The target was the archaeal 30S ribosomal protein S17: MLKMENIKTRGRTFKGIVVSDKAQRTVTVEWNRRVYVPKYERYQKKRSKVKAHNPEEIDAKEGDEVIIKECRPISKTKKFIVVEVIK

The starting design was a 73-residue minibinder with four helices: GERERIIMYLIYRIFDAINDFDDDEGIEAARGLIRLGAEDDFYEKLREYRKMNADYADEAREEFEWYLEEAAQ

Computed backbone of the complex, before any changes:
């Protein structure tokens, strides 16, 4: 039952929107976040955009709302994996 | 002094790396703390920030501990 390939994951998950699905097995996911900045002791708004691995069994498409999880880097720019498409 | 300034610089680099998903930078800064023997200074900062945002502090601790494992290799 080990379906999620050999990609190791750790930690943080985020909910975002797929803004591009043009690359093979890769989606670009974008979301707004509030990030605590300890140096300034306050929150800062950020619009984050990352590349995530898109498993065949999930096959997320542009416009989908997805949950992504941070993982060990698959490539220089791909450090997340799609784990779920939100219905 | 200069030592404290360097330690704080490294600590803020680690937080920035956590916030920006920049693992290479986080590992490098953590390696700096290891060389100075100042890992506890980071935990002290986490304890302070936990009072304001426990979820962030707990997540940051997990990221920091992973950086330490990588830096020690």
């Amino acid at each position: 039952m080990l379906k999620m390939e050999n990609i190791k994951t750790r930690g943080r998950t985020f909910k975002g929107i797929v803004v591009s699905d043009k690359a093979q097995r890769t989606v670009t996911v974008e979301w707004n976040r509030r990030v605590y900045v300890p140096k300034y002791e306050r929150y800062q708004k950020k619009r984050s955009k990352v590349k995530a691995h898109n498993p065949e069994e999930i096959d997320a498409k542009e416009g989908d709302e997805v949950i992504i999880k941070e993982c060990r880097p698959i490539s220089k720019t791909k450090k997340f994996i799609v784990v779920e498409v939100i219905k | 002094g200069e030592r404290e300034r360097i330690i704080m610089y490294l600590i803020y680099r680690i937080f920035d790396a956590i916030n920006d998903f920049d693992d290479d930078e986080g590992i490098e800064a953590a390696r700096g703390l290891i060389r100075l023997g100042a890992e506890d200074d980071f935990y002290e900062k986490l304890r302070e920030y936990r009072k304001m945002n426990a979820d962030y502090a707990d997540e940051a601790r997990e990221e920091f501990e992973w950086y330490l494992e990588e830096a020690a290799q």

The site on the target combined aromatic and nonpolar residues, including F14, W31, Y36, P38 and F80, with basic ones such as R10, R12, R33 and K79. Nothing was measured experimentally; all structures and binding effects were computational predictions. Each variant was compared with the parent sequence, meaning the best design up to that point.

## Variant 1: M52E

Binder M52, in helix 3, only grazed target Y36. With M52E, the binder was expected to bind about as avidly as the parent sequence, which was retained. The glutamate lay against target Y43, while binder Y49 lost its hold on target P38, so gains and losses may have cancelled.

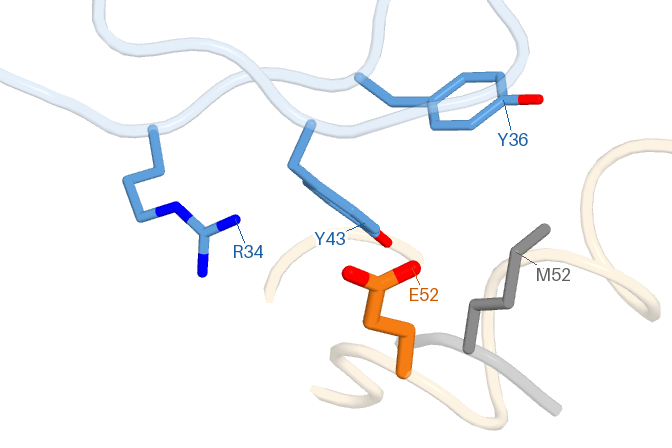
M52E near target R34, Y36 and Y43, with the old side chain gray, the new one orange and target residues blue. Each close-up shows one of several predicted models, with close polar atoms joined by dashes; the text goes by what most predictions agree on, which may be fewer bonds.

## Variant 2: E59M

Binder E59, in helix 4, rested against target R12. I'd call E59M neutral for predicted binding, and it was not kept. Methionine also leaned on R12, suggesting that a long uncharged side chain could stand in for glutamate in this background.

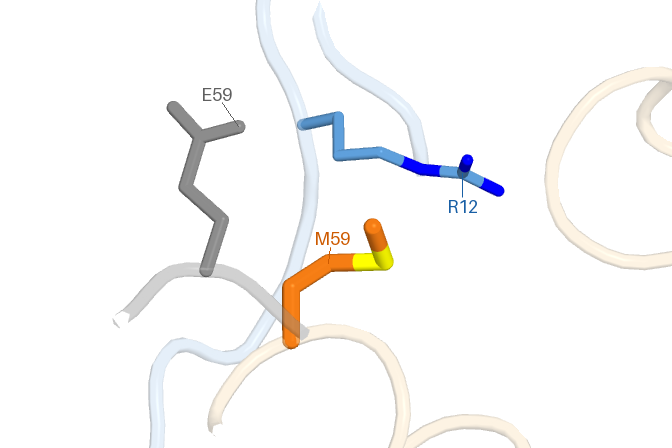
E59M beside target R12.

## Variant 3: D23A

Binder D23, in helix 2, sat near the like charge of target E70. According to the prediction, D23A made the binder no better or worse at holding the target, and it was set aside. Alanine removed the potential repulsion but formed no lasting contact, so deleting the charge was apparently not enough.

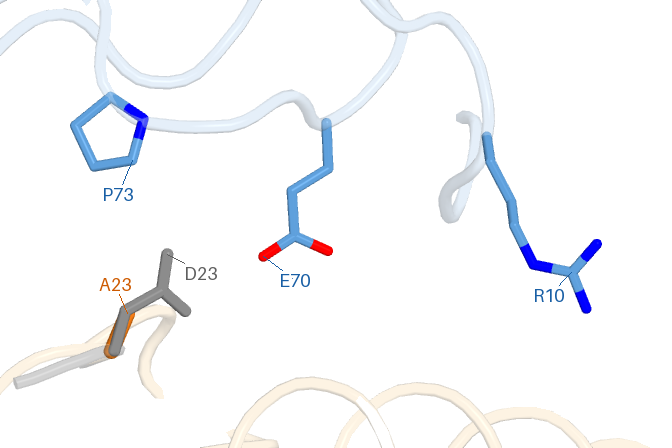
D23A with target R10, E70 and P73.

## Variant 4: M52Q

M52Q put an amide in place of the binder methionine that brushed target Y36. This variant was computed to bind about as strongly as the parent sequence, which stayed unchanged. Glutamine made the same marginal contact, consistent with position 52 being a tolerant edge of the interface.

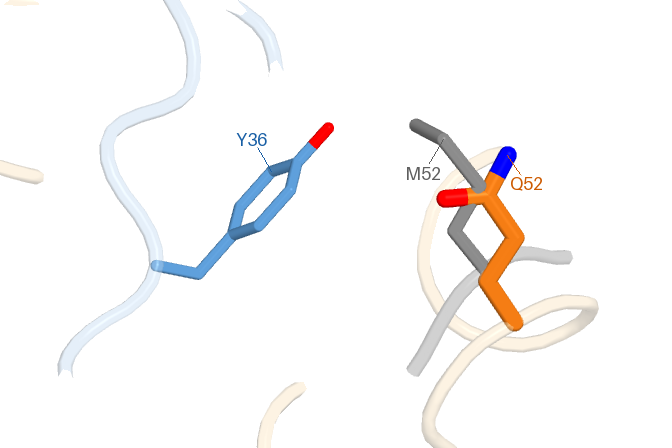
M52Q beside target Y36.

## Variant 5: F15P/F21Y

Binder F15, in helix 1, touched target P38, while loop residue F21 nestled among target R12, F14, W31, R33 and F80. The F15P/F21Y binder was expected to bind less avidly than the parent sequence and was dropped. It could not be placed reliably on the target. Proline can disrupt a helix and a tyrosine hydroxyl can be costly to bury, so either mutation might have been responsible.

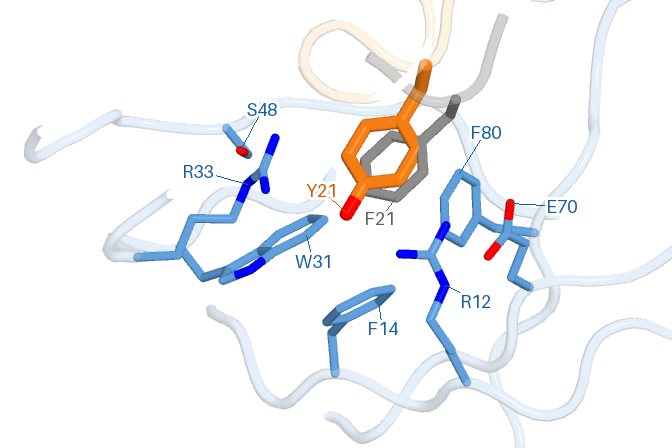
F21Y among target R12, F14, W31, R33 and F80.

## Variant 6: W66R

Binder W66, in helix 4, lay against target R10. I'd rate W66R as neutral for modelled binding, and the tryptophan stayed. Arginine found no stable partner, but binder F21 picked up target V50 and E70. The tryptophan contact seemed either dispensable at this stage or offset elsewhere.

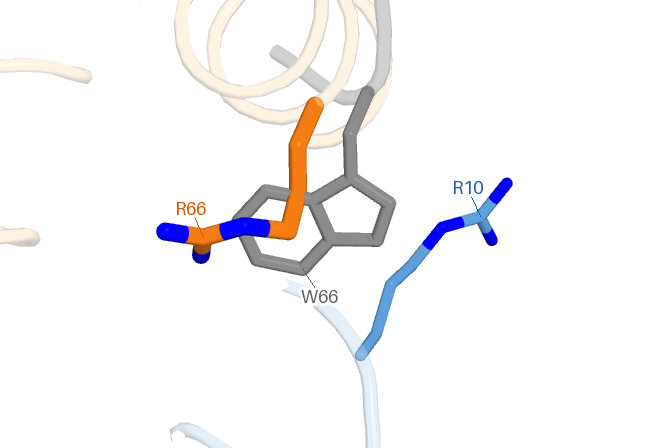
W66R beside target R10.

## Variant 7: F21W

F21W enlarged the binder ring that sat in the pocket around target F14, W31 and F80. The prediction was that this made the binder worse at holding the target, so it was discarded. No dependable bound arrangement emerged; perhaps the indole was too bulky for a space that accommodated phenylalanine.

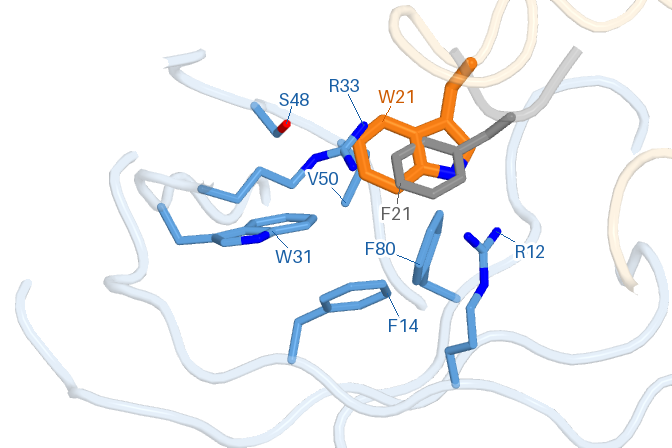
F21W among target F14, W31, V50 and F80.

## Variant 8: N53V

N53V replaced a binder asparagine, in the loop between helices 3 and 4, that hydrogen-bonded to target Y43. The variant was predicted to bind far more strongly and became the parent sequence. Valine gave up that bond and settled against target Y36. Covering an aromatic ring with a nonpolar side chain was probably worth more than a hydrogen bond for which water could compete.

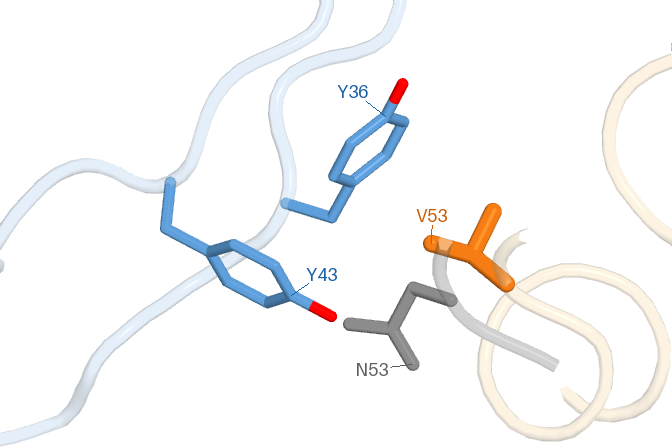
N53V with target Y36 and Y43.

## Variant 9: F21D

In the new parent sequence, binder F21 touched target V50 as well as the rest of its pocket. With F21D, the binder was expected to bind far less avidly, and the mutation was rejected. Its placement on the target was uncertain. Aspartate likely left the pocket underfilled and brought charge toward nonpolar surfaces, a cost the nearby target arginines apparently could not repay.

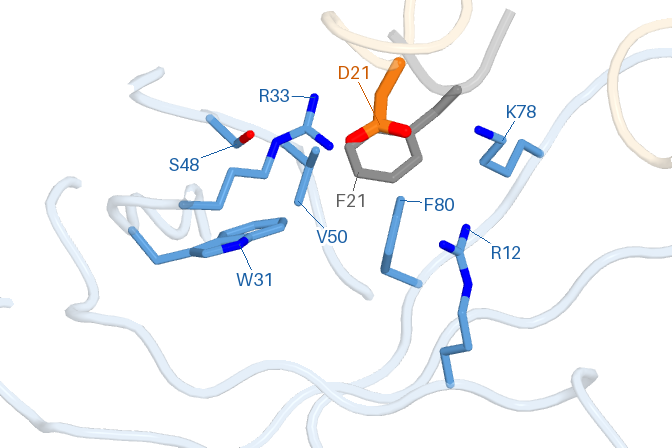
F21D among target R12, W31, R33, V50 and F80.

## Variant 10: N19E

Binder N19, in helix 1, touched target V35, shared a backbone hydrogen bond with R33 and hydrogen-bonded to the backbone of Y36. I'd call N19E a heavy loser for predicted binding, and it was not kept. Glutamate gained a salt bridge to R33 but lost the bond to Y36. A short amide matched to the target backbone seemed more valuable than an added charge pair.

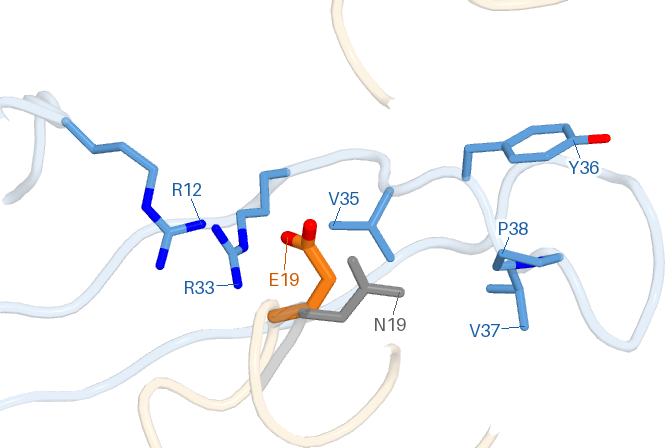
N19E with target R33, V35 and Y36.

## Variant 11: N19D/E59Y

N19D/E59Y altered both the binder asparagine bonded to the target Y36 backbone and the glutamate resting on target R12. According to the prediction, the pair made the binder much worse at holding the target, and it was dropped. No trustworthy pose was available to explain why. Aspartate lacks asparagine's side-chain hydrogen-bond donor, but the bulky tyrosine could also have contributed.

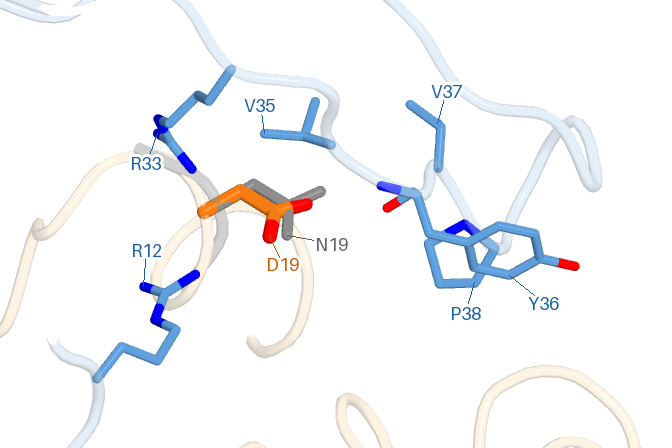
N19D with target R33, V35 and Y36.

## Variant 12: V53D

V53D placed a charge where the binder valine covered target Y36. Computed binding was far weaker than for the parent sequence, so valine stayed. Aspartate hydrogen-bonded to target Y43, as the original asparagine had, and no longer touched Y36. This supported the inference that nonpolar contact mattered more here than the polar bond.

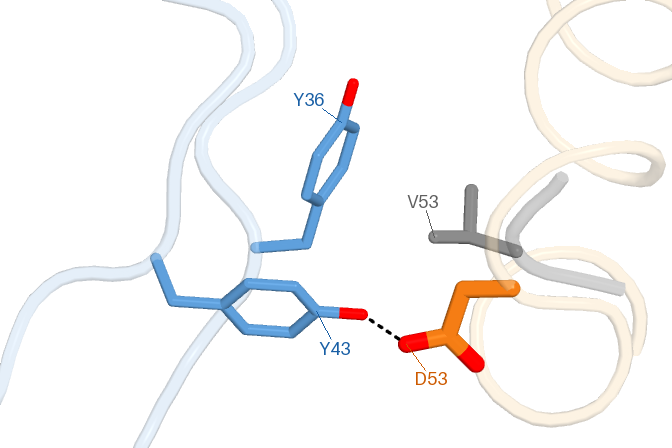
V53D with target Y36 and Y43.

## Variant 13: Y56A

Binder Y56, in helix 4, lay across target Y36 and P38. The Y56A binder was expected to bind far less avidly than the parent sequence and was discarded. Alanine made no persistent contact, presumably because a methyl group could not reach the surface that the ring had covered.

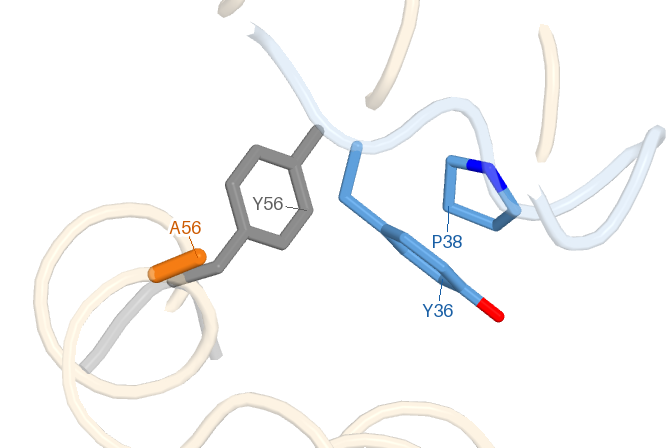
Y56A with target Y36 and P38.

## Variant 14: E59Q

E59Q neutralized the binder glutamate beside target R12 while preserving its size. I'd judge it a loser for predicted binding by a wide margin, and it was rejected. Glutamine still touched R12, so the contacts did not explain the drop. Lost charge was at best a partial answer, since methionine had been tolerated here in the starting design.

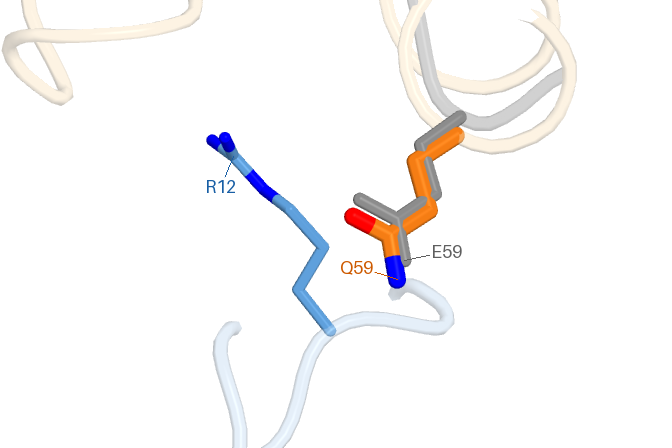
E59Q beside target R12.

## Variant 15: E65D

Binder E65, in helix 4, had no lasting contact with the target. According to the prediction, E65D made the binder better at holding the target, and it joined N53V in the parent sequence. The shorter aspartate had no steady partner either, leaving the gain unexplained by contacts.

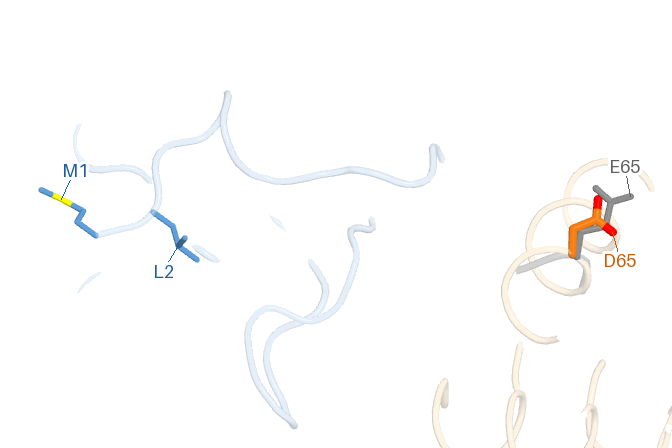
E65D with target M1 and L2.

## Variant 16: F15V

F15V shrank the binder side chain that met target P38. This variant was modelled as binding far less strongly than the parent sequence and was dropped. Valine still reached P38, but the binder shifted, its Y49 losing a hydrogen bond to the P38 backbone and its Y56 leaving that proline. The larger ring may have held these neighbors in register.

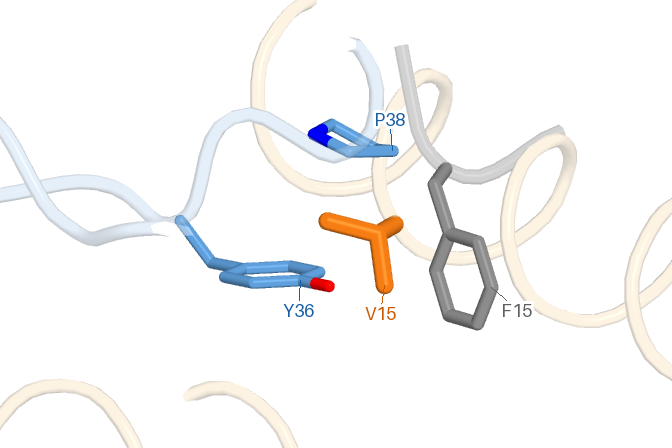
F15V with target Y36 and P38.

## Variant 17: Y12E/D22Y

Binder Y12, in helix 1, leaned on target P38 and K39, while loop residue D22 skimmed target K79. With Y12E/D22Y, the binder was expected to bind much less avidly than the parent sequence, and neither mutation was kept. The glutamate retained only P38, and the new tyrosine found no steady partner. Binder Y49 and V53 also lost target P38 and Y36, respectively. Disturbing that patch plausibly caused the decline, though the mutations were not tested apart.

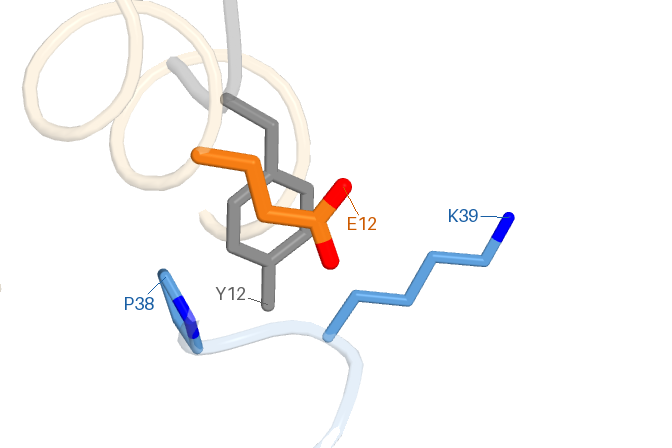
Y12E with target P38 and K39.

## Variant 18: D23Q/E63I

Binder D23 formed a salt bridge with target R10, and E63, in helix 4, did so with R10 and R12, but both acids lay near target E70. I'd call D23Q/E63I a winner for predicted binding, and both mutations entered the parent sequence.

Glutamine hydrogen-bonded to the backbone of target C71 and touched P73 and K79, while isoleucine rested on target R12. Binder W66 gained target E70 and C71, and binder E69 paired with target R10. Easing repulsion while adding close contacts may have outweighed the lost salt bridges, but neither mutation could be credited alone.

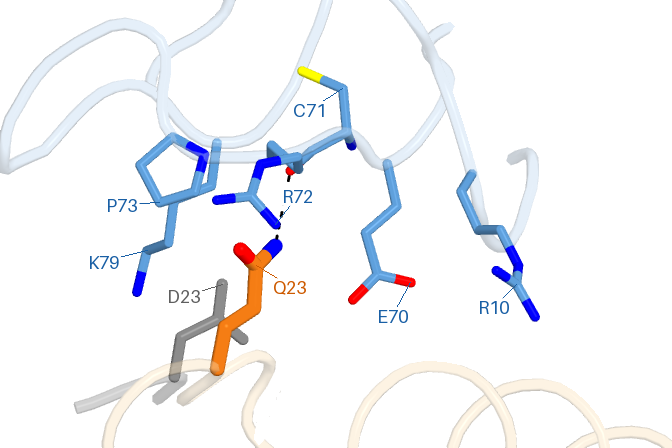
D23Q with target E70, C71, P73 and K79.

## Variant 19: F15V/E59D

Binder F15 still met target P38, and E59 now formed a salt bridge with target R12. In the prediction, F15V/E59D left the binder far worse at holding the target, so the parent sequence stood. Aspartate touched R12 without the salt bridge. Valine kept P38, but the binder's Y49 hydrogen bond and Y56 contact there vanished again. F15V had been damaging alone and may have sufficed, leaving the role of E59D unresolved.

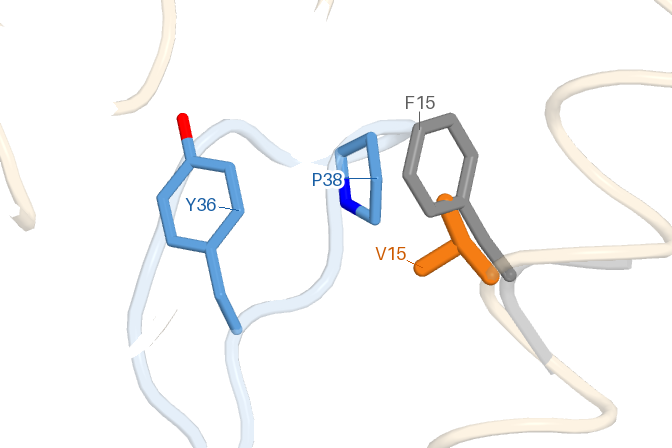
F15V with target Y36 and P38.

## The resulting design

The best design carried D23Q/N53V/E63I/E65D: GERERIIMYLIYRIFDAINDFDQDEGIEAARGLIRLGAEDDFYEKLREYRKMVADYADEAREIFDWYLEEAAQ

It was predicted to bind far better than the starting design, and its interface was modelled with confidence.

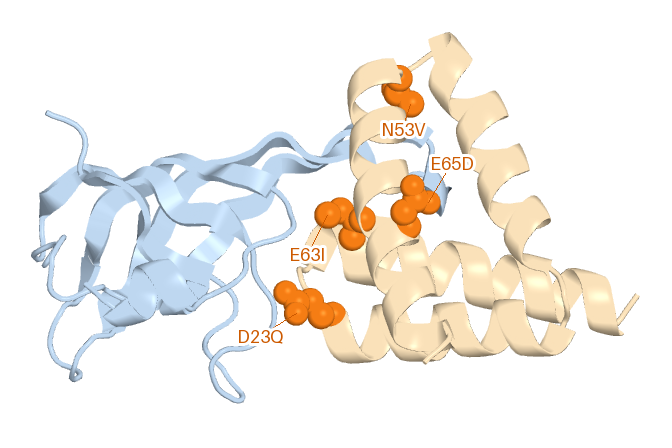
The whole final complex, with the target pale blue, the binder pale orange and side chains that differ from the start as orange spheres.

## What the target wanted

The predictions favored phenylalanine at binder position 21, in the pocket around target F14, W31 and F80, and asparagine at 19, bonded to the target backbone. Around target Y36 and P38, they favored aromatic rings at binder positions 15 and 56 and nonpolar valine at 53, with binder Y12 and Y49 completing the patch.

Near target E70, the preferred combination was a neutral amide at binder position 23 with a nonpolar side chain at 63. Binder glutamates 59, 69 and 70 instead paired with target R12, R10 and R72, respectively, and binder D20 with target K46. Aspartate was favored at binder position 65 for no evident reason, while 52 and 66 tolerated the mutations tried in the starting design.

The predictions argued against a larger ring or an acid at binder position 21, acids at 19 or 53, smaller side chains at 15 or 56, and glutamine at 59. Despite the site's many basic residues, they favored close nonpolar fit and backbone hydrogen bonds over added negative charge.